User: How does an antibody grip a site made mostly of loops, where exposed backbone and charged side chains need polar partners while nearby prolines and tryptophans offer nonpolar surface? The target is a DUF4326 domain-containing protein.

Its sequence is: MCKVLNAGAVGKRTSATQVYIGHPSTWGNPFVIGRDGSRAEVIAKYRAWIVAQPALVKALDELRGRDLVCWCAPLACHGDVLVDLANRR

The starting antibody Fv is: VH: QLQLQESGPGLVKPSETLTLTCTVSGGSISSGGNFWVWIRQPPGKGLEWIGHIFYSGSTYYNPSLKSRVTVSVDTSKNQFSLKLNSVAATDTALYYCARDYDSEYGSGIDIWGQGTLVTVSS VL: QSALTQPASVSGSPGQSITISCTGTSSDGVNLAYASWYQQHPGKAPELMIYKARYRPSGVSDRFSGSKSGNTASLTISGLQAEDEADYYCSSITLSNIAVFGGGTKLTVL

Reply: It has to cover the nonpolar patches while replacing the hydrogen bonds that buried polar groups would otherwise make with water. Every structure and binding effect discussed here comes from computation rather than experiment. Binder residues carry HC or LC for heavy or light chain, and numbered residues without a prefix are the target's. Numbering is sequential along each chain.

User: The first round is HC S56Q. True or false: it would cost the binder some binding.

Reply: False; predicted binding is retained. HC Ser56, in CDR-H2, lies against Lys12 and shares a backbone hydrogen bond with Arg13. Glutamine instead bonds to the backbone of Gly11, apparently an even trade. The starting design remains the current lead.

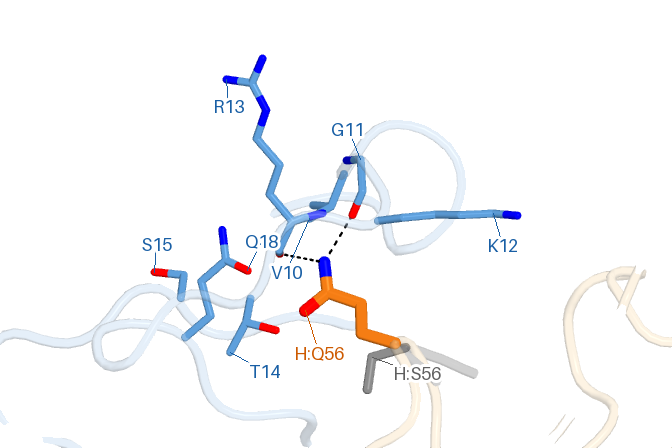
HC S56Q near Gly11, Lys12 and Arg13, with the old side chain gray, the new one orange and target residues blue. Throughout, dashed lines are the polar contacts of just the one model drawn; only those that persist from model to model count as bonds in the text.

User: Is LC A33I a neutral change as far as binding goes?

Reply: No, it is predicted to be highly detrimental. LC Ala33, in CDR-L1, nestles against Pro30 and Trp49. The isoleucine variant cannot be placed reliably, but a plausible reading is that a branched side chain overfills a space suited to a methyl group.

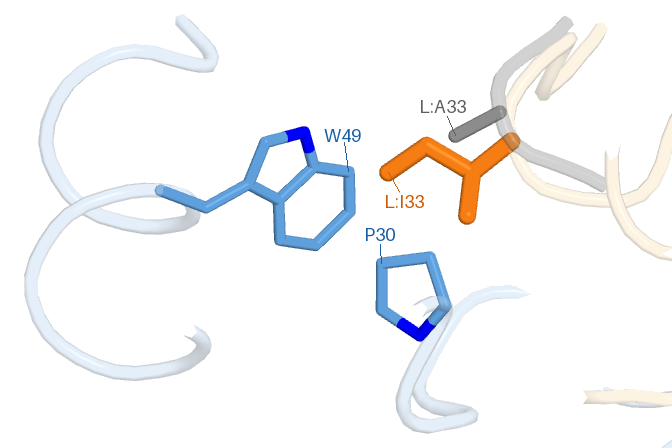
LC A33I overlaid on the earlier pose, beside Pro30 and Trp49.

User: Would LC N97Q be a step backward for this binder?

Reply: Yes, modelled binding worsens sharply. LC Asn97, in CDR-L3, touches Ser25 and hydrogen-bonds to the Thr26 backbone. Glutamine carries the same amide one carbon farther out, so it may overshoot that partner, though its own contacts are uncertain.

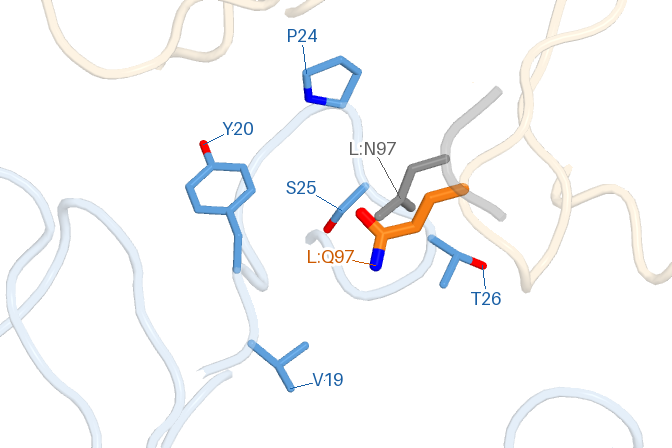
LC N97Q with Pro24, Ser25 and Thr26.

User: True or false: HC Y101V would weaken binding.

Reply: True, and the predicted loss is large. HC Tyr101, in CDR-H3, only grazes His23, and the valine variant has no dependable structure, so the contacts do not explain this. The ring might help hold the loop in shape.

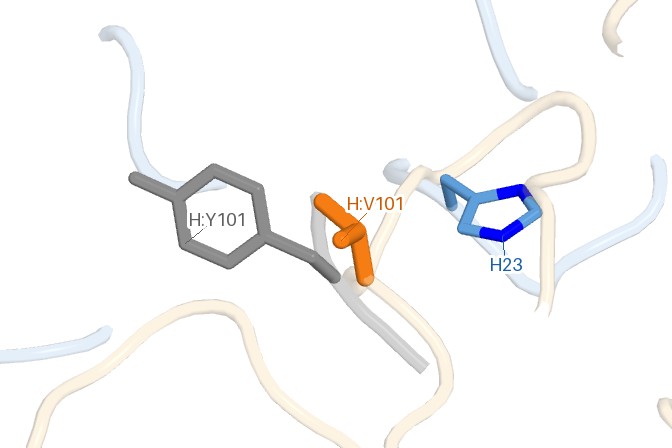
HC Y101V superimposed on the earlier pose, next to His23.

User: Is the combination of HC Y55V, HC Y101N and LC Y55N neutral?

Reply: No, it is computed to be detrimental. In the current lead, HC Tyr55 rests on Trp71 and HC Tyr101 brushes His23, while LC Tyr55, in CDR-L2, covers Val32 and Arg35 and hydrogen-bonds to Asp36. Where the replacements sit is unclear. Losing aromatic surface may matter, but no single substitution can take the blame.

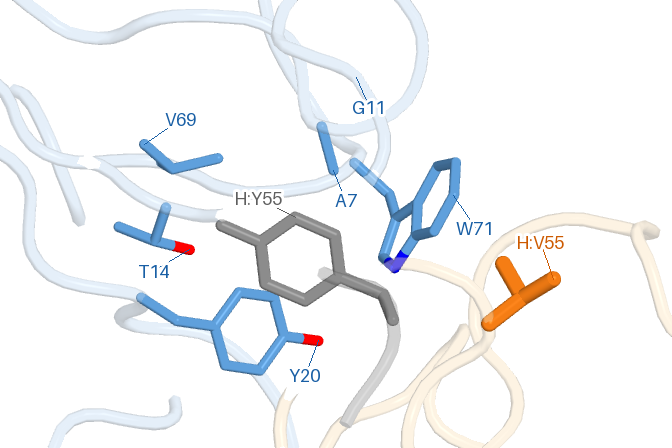
HC Y55V laid onto the earlier pose, near Tyr20 and Trp71.

User: Would HC Y55F with LC N31P and LC Y34I set the binder back?

Reply: No, the prediction is more like standing still. HC Phe55 keeps the contact with Trp71. In CDR-L1, LC Asn31 only skims Trp49 and Leu56, whereas proline there meets Thr26. LC Tyr34 bonds to the backbones of Thr26 and Gly28 and lies against both, plus Pro30 and Trp49; isoleucine keeps only Pro30. Gains and losses may cancel, and these substitutions are not carried forward.

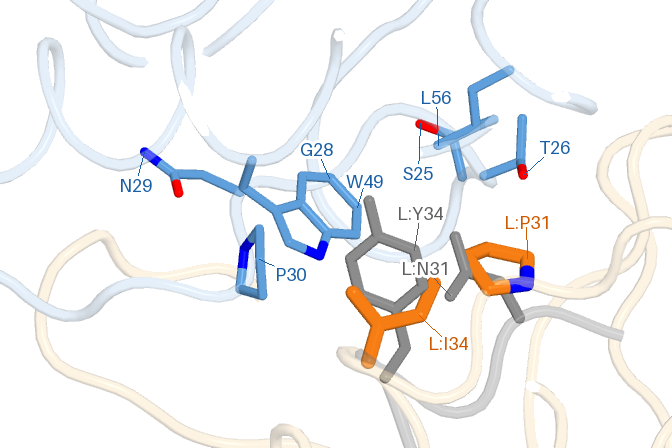
LC Y34I and LC N31P among Thr26, Gly28, Pro30 and Trp49.

User: True or false: HC D100E would cost some binding.

Reply: True, predicted binding falls. HC Asp100, in CDR-H3, hydrogen-bonds to His23 and sits against it and Pro24. Glutamate's placement is unresolved, but since it preserves the charge, the likelier problem is its extra reach.

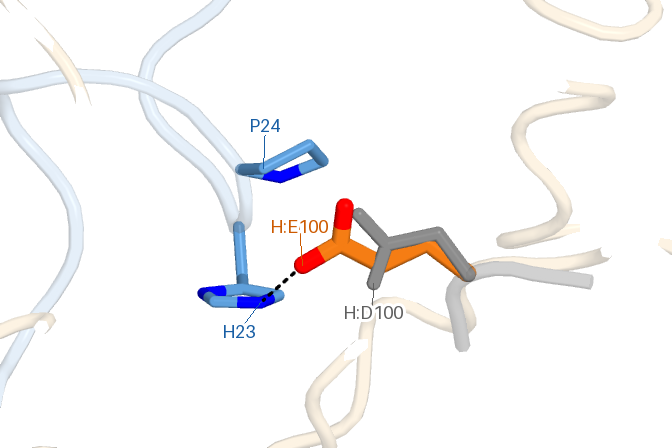
HC D100E beside His23 and Pro24.

User: Is LC Y34P a neutral substitution?

Reply: No, it is expected to harm binding severely. Proline cannot reproduce the tyrosine's hydrogen bonds to Thr26 and Gly28, and no trustworthy arrangement emerges for it. It also restricts the backbone and removes an amide hydrogen, so it may distort CDR-L1 where the loop meets Pro30.

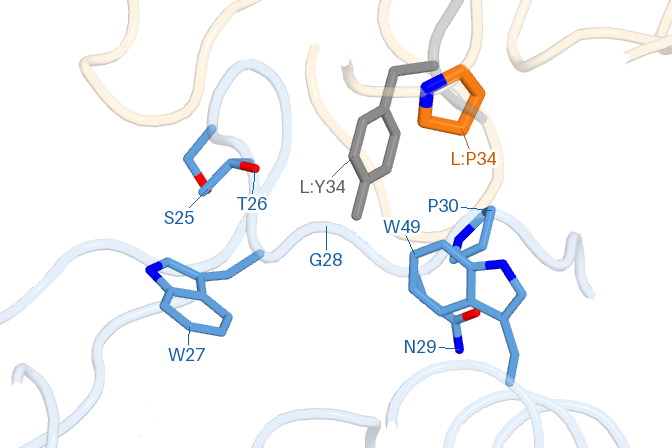
LC Y34P overlaid on the earlier pose, with Thr26, Gly28, Pro30 and Trp49.

User: Would LC K52H be a step backward?

Reply: Yes, computed binding worsens. LC Lys52, in CDR-L2, runs along Pro30 and hydrogen-bonds to the Asn29 backbone. A shorter, stiffer histidine probably struggles to do both jobs, although its position is too uncertain to confirm that.

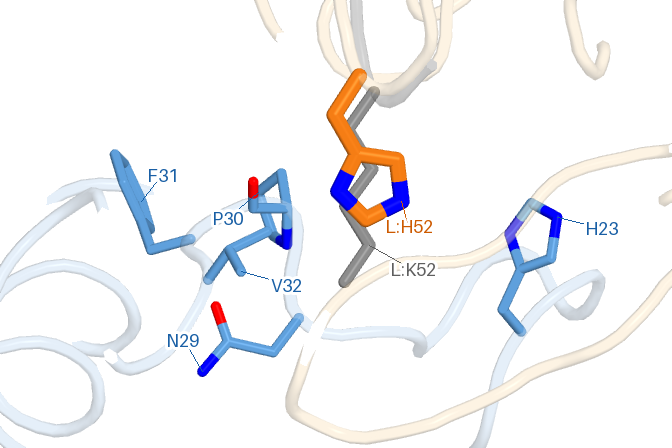
LC K52H near Asn29 and Pro30.

User: True or false: the binder would lose binding with HC D102M.

Reply: True, by a wide margin in the predictions. HC Asp102, in CDR-H3, hydrogen-bonds to Tyr20 and the His23 backbone while touching His23 and Trp71. The methionine variant yields no clear binding geometry. Its nonpolar side chain would presumably leave those polar groups covered but without a partner.

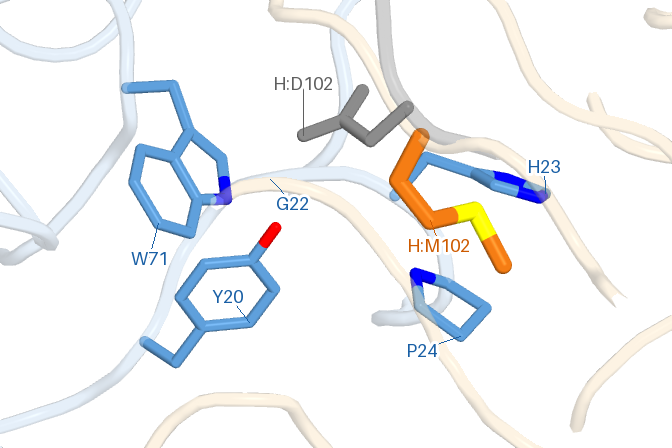
HC D102M placed on the earlier pose, among Tyr20, His23 and Trp71.

User: Does LC R54S leave binding unchanged?

Reply: No, the modelled effect is strongly detrimental. LC Arg54, in CDR-L2, forms a salt bridge with Asp36. Serine has neither the charge nor the length to replace it. That suggests the ion pair matters, though the variant's contacts cannot be assigned.

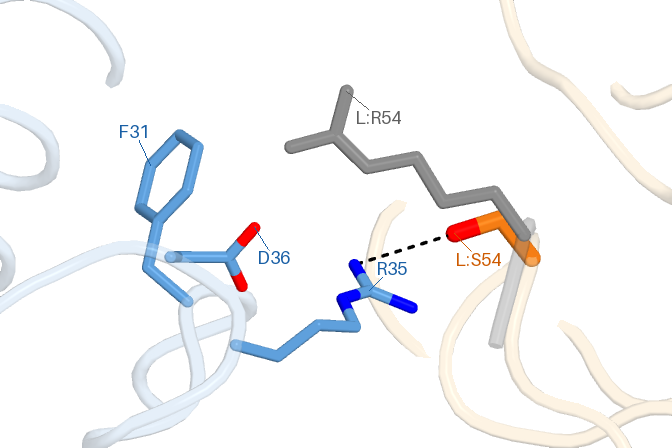
LC R54S with Arg35 and Asp36.

User: Would LC L95F move the binder backward?

Reply: Yes, predicted binding is weaker. LC Leu95, in CDR-L3, fits against Thr26 and the helical residues Ala55 and Leu56. Phenylalanine is also hydrophobic but has no well-defined placement here; perhaps its broad, flat ring suits the patch less well.

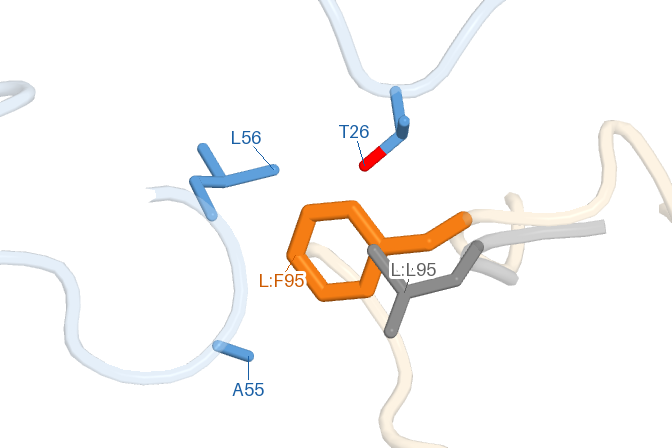
LC L95F superimposed on the earlier pose, near Thr26, Ala55 and Leu56.

User: True or false: LC Y34L would cost the binder some of its binding.

Reply: False; it gains a great deal of predicted binding and becomes the current lead. Leucine keeps the packing against Thr26, Gly28 and Pro30, giving up Trp49 and the tyrosine's hydrogen bonds. LC Asn31 now bonds to the Thr26 backbone, while HC Ser56 loses its backbone bond with Arg13.

Leucine may fit this surface more comfortably while a neighbour takes over the polar role. Shape seems to count, since proline fares badly and isoleucine, tried alongside other substitutions, reaches only Pro30.

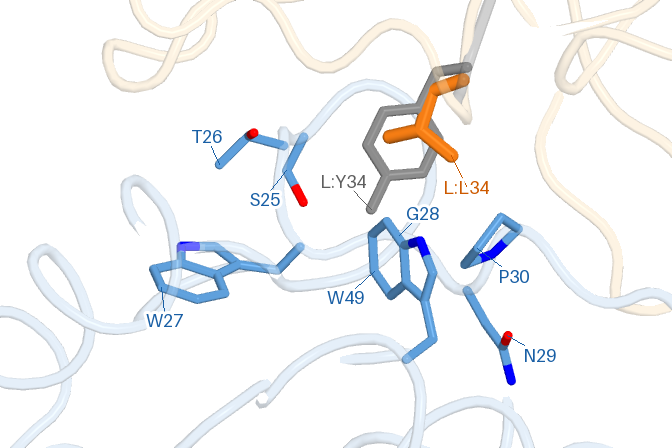
LC Y34L beside Thr26, Gly28, Pro30 and Trp49.

User: Is adding HC G33Y, LC I93V and LC N97S a neutral change?

Reply: No, it is predicted to be beneficial, and all three join the current lead. In CDR-H1, HC Gly33 hardly reaches Trp71, whereas tyrosine packs against it. In CDR-L3, LC Val93 keeps isoleucine's contacts with Pro24, Ser25 and Thr26, and LC Ser97 preserves the Ser25 contact and the Thr26 backbone bond. LC Leu95 shifts off Thr26 toward Ala55 and Leu56. The added aromatic packing could explain the gain, but this round does not isolate it.

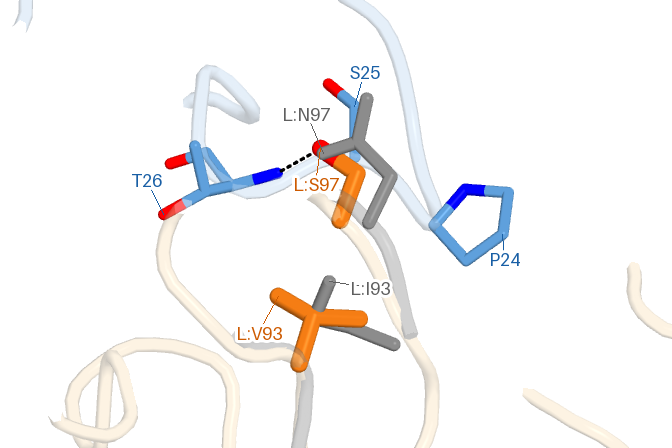
LC I93V and LC N97S with Pro24, Ser25 and Thr26.

User: Would HC D100T, HC E104K and LC V93A together be a step backward?

Reply: Yes, a large one for modelled binding, with no reliable structure to inspect. In the current lead, HC Asp100 bonds to His23, and LC Val93 covers Pro24 through Thr26. HC Glu104, in CDR-H3, holds Ile33 through packing and a backbone hydrogen bond, and forms a salt bridge with Arg39. Lysine could repel that arginine, threonine removes a charge and alanine offers less surface, but their shares cannot be separated.

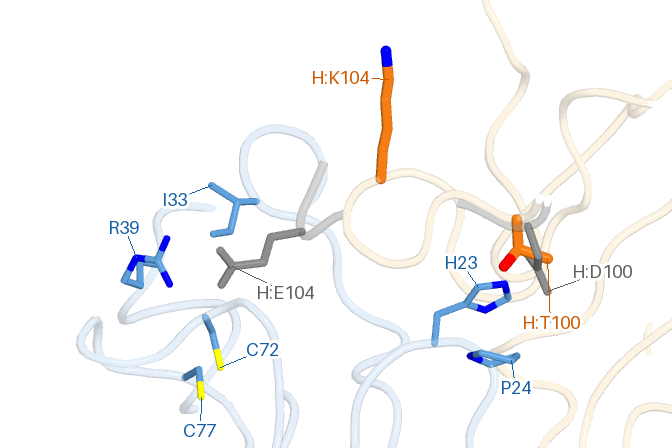
HC E104K and HC D100T laid onto the earlier pose, with His23, Ile33 and Arg39.

User: True or false: HC F35I would reduce binding.

Reply: False; computed binding improves greatly, making this the current lead. HC Phe35, in CDR-H1, presses on Tyr20 and Pro24, while isoleucine only brushes Tyr20, His23 and Trp71. The new contacts appear in CDR-H2: HC Tyr55 meets Gly8, HC Ser56 meets Gly11, and HC Ser58 bonds to the Arg13 backbone. Removing the bulky ring may let that neighbouring loop settle against the target.

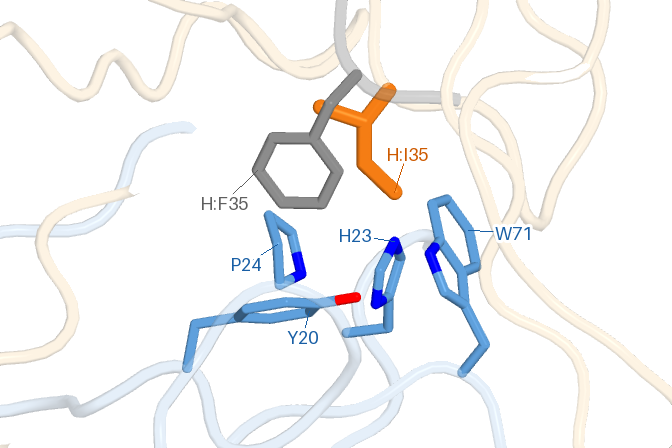
HC F35I among Tyr20, His23, Pro24 and Trp71.

User: Is HC Y33R neutral for binding?

Reply: No, it is predicted to be detrimental and is not kept. Arginine still lies against Trp71, as the tyrosine does, but HC Phe54 loses Trp71 and HC Tyr55 loses its packing and hydrogen bond with Gly8. HC Ser56 gains packing on Lys12 and a bond to its backbone, apparently too little to compensate. The tyrosine may help position CDR-H2.

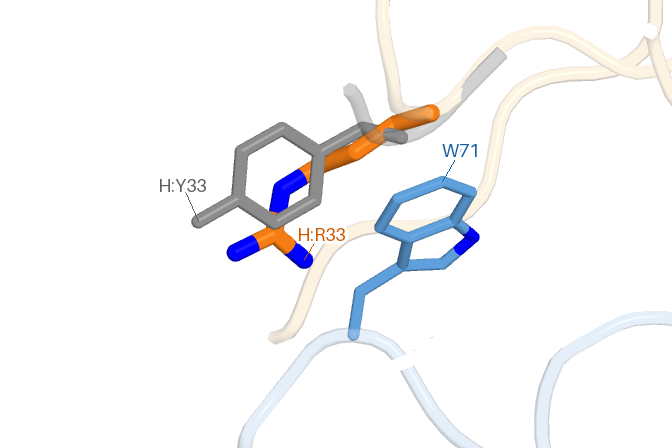
HC Y33R beside Trp71.

User: Which design comes out best overall?

Reply: The one carrying HC G33Y, HC F35I, LC Y34L, LC I93V and LC N97S. Its predicted binding is far better than the starting design's, and its interface is modelled with confidence.

Its sequence is: VH: QLQLQESGPGLVKPSETLTLTCTVSGGSISSGYNIWVWIRQPPGKGLEWIGHIFYSGSTYYNPSLKSRVTVSVDTSKNQFSLKLNSVAATDTALYYCARDYDSEYGSGIDIWGQGTLVTVSS VL: QSALTQPASVSGSPGQSITISCTGTSSDGVNLALASWYQQHPGKAPELMIYKARYRPSGVSDRFSGSKSGNTASLTISGLQAEDEADYYCSSVTLSSIAVFGGGTKLTVL

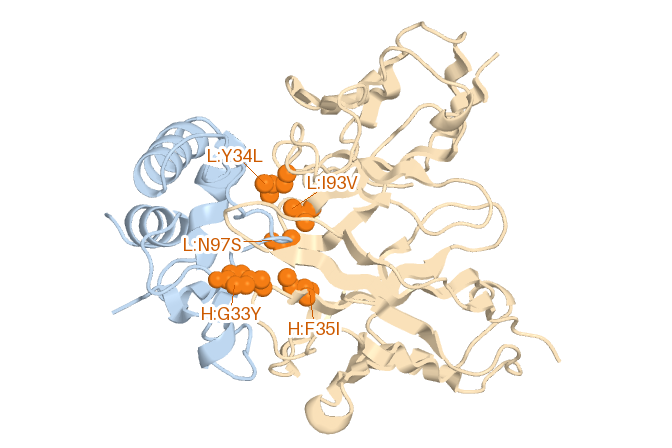
The whole final complex, with the target pale blue, the binder pale orange and side chains that differ from the start as orange spheres.

User: So what does this target want from a binder?

Reply: The predictions favor polar partners of matching charge and reach: short acids at HC 100 and HC 102 for His23 and Tyr20, LC Lys52 for the Asn29 backbone, LC Arg54 for Asp36, and a short hydrogen-bonding side chain at LC 97 for Thr26. HC Glu104 opposite Arg39 and LC Tyr55 opposite Asp36 also look worth keeping, though that evidence comes from combined substitutions.

For packing, they favor fit over bulk: alanine at LC 33 and leucine at LC 34 around Pro30, leucine at LC 95 against Ala55 and Leu56, and isoleucine rather than phenylalanine at HC 35. Tyrosine is preferred at HC 33, beside Trp71, and at HC 101 despite its slight contact. They argue against lengthening the short polar side chains at HC 100 and LC 97, removing paired charges, crowding the nonpolar patches or putting proline at LC 34.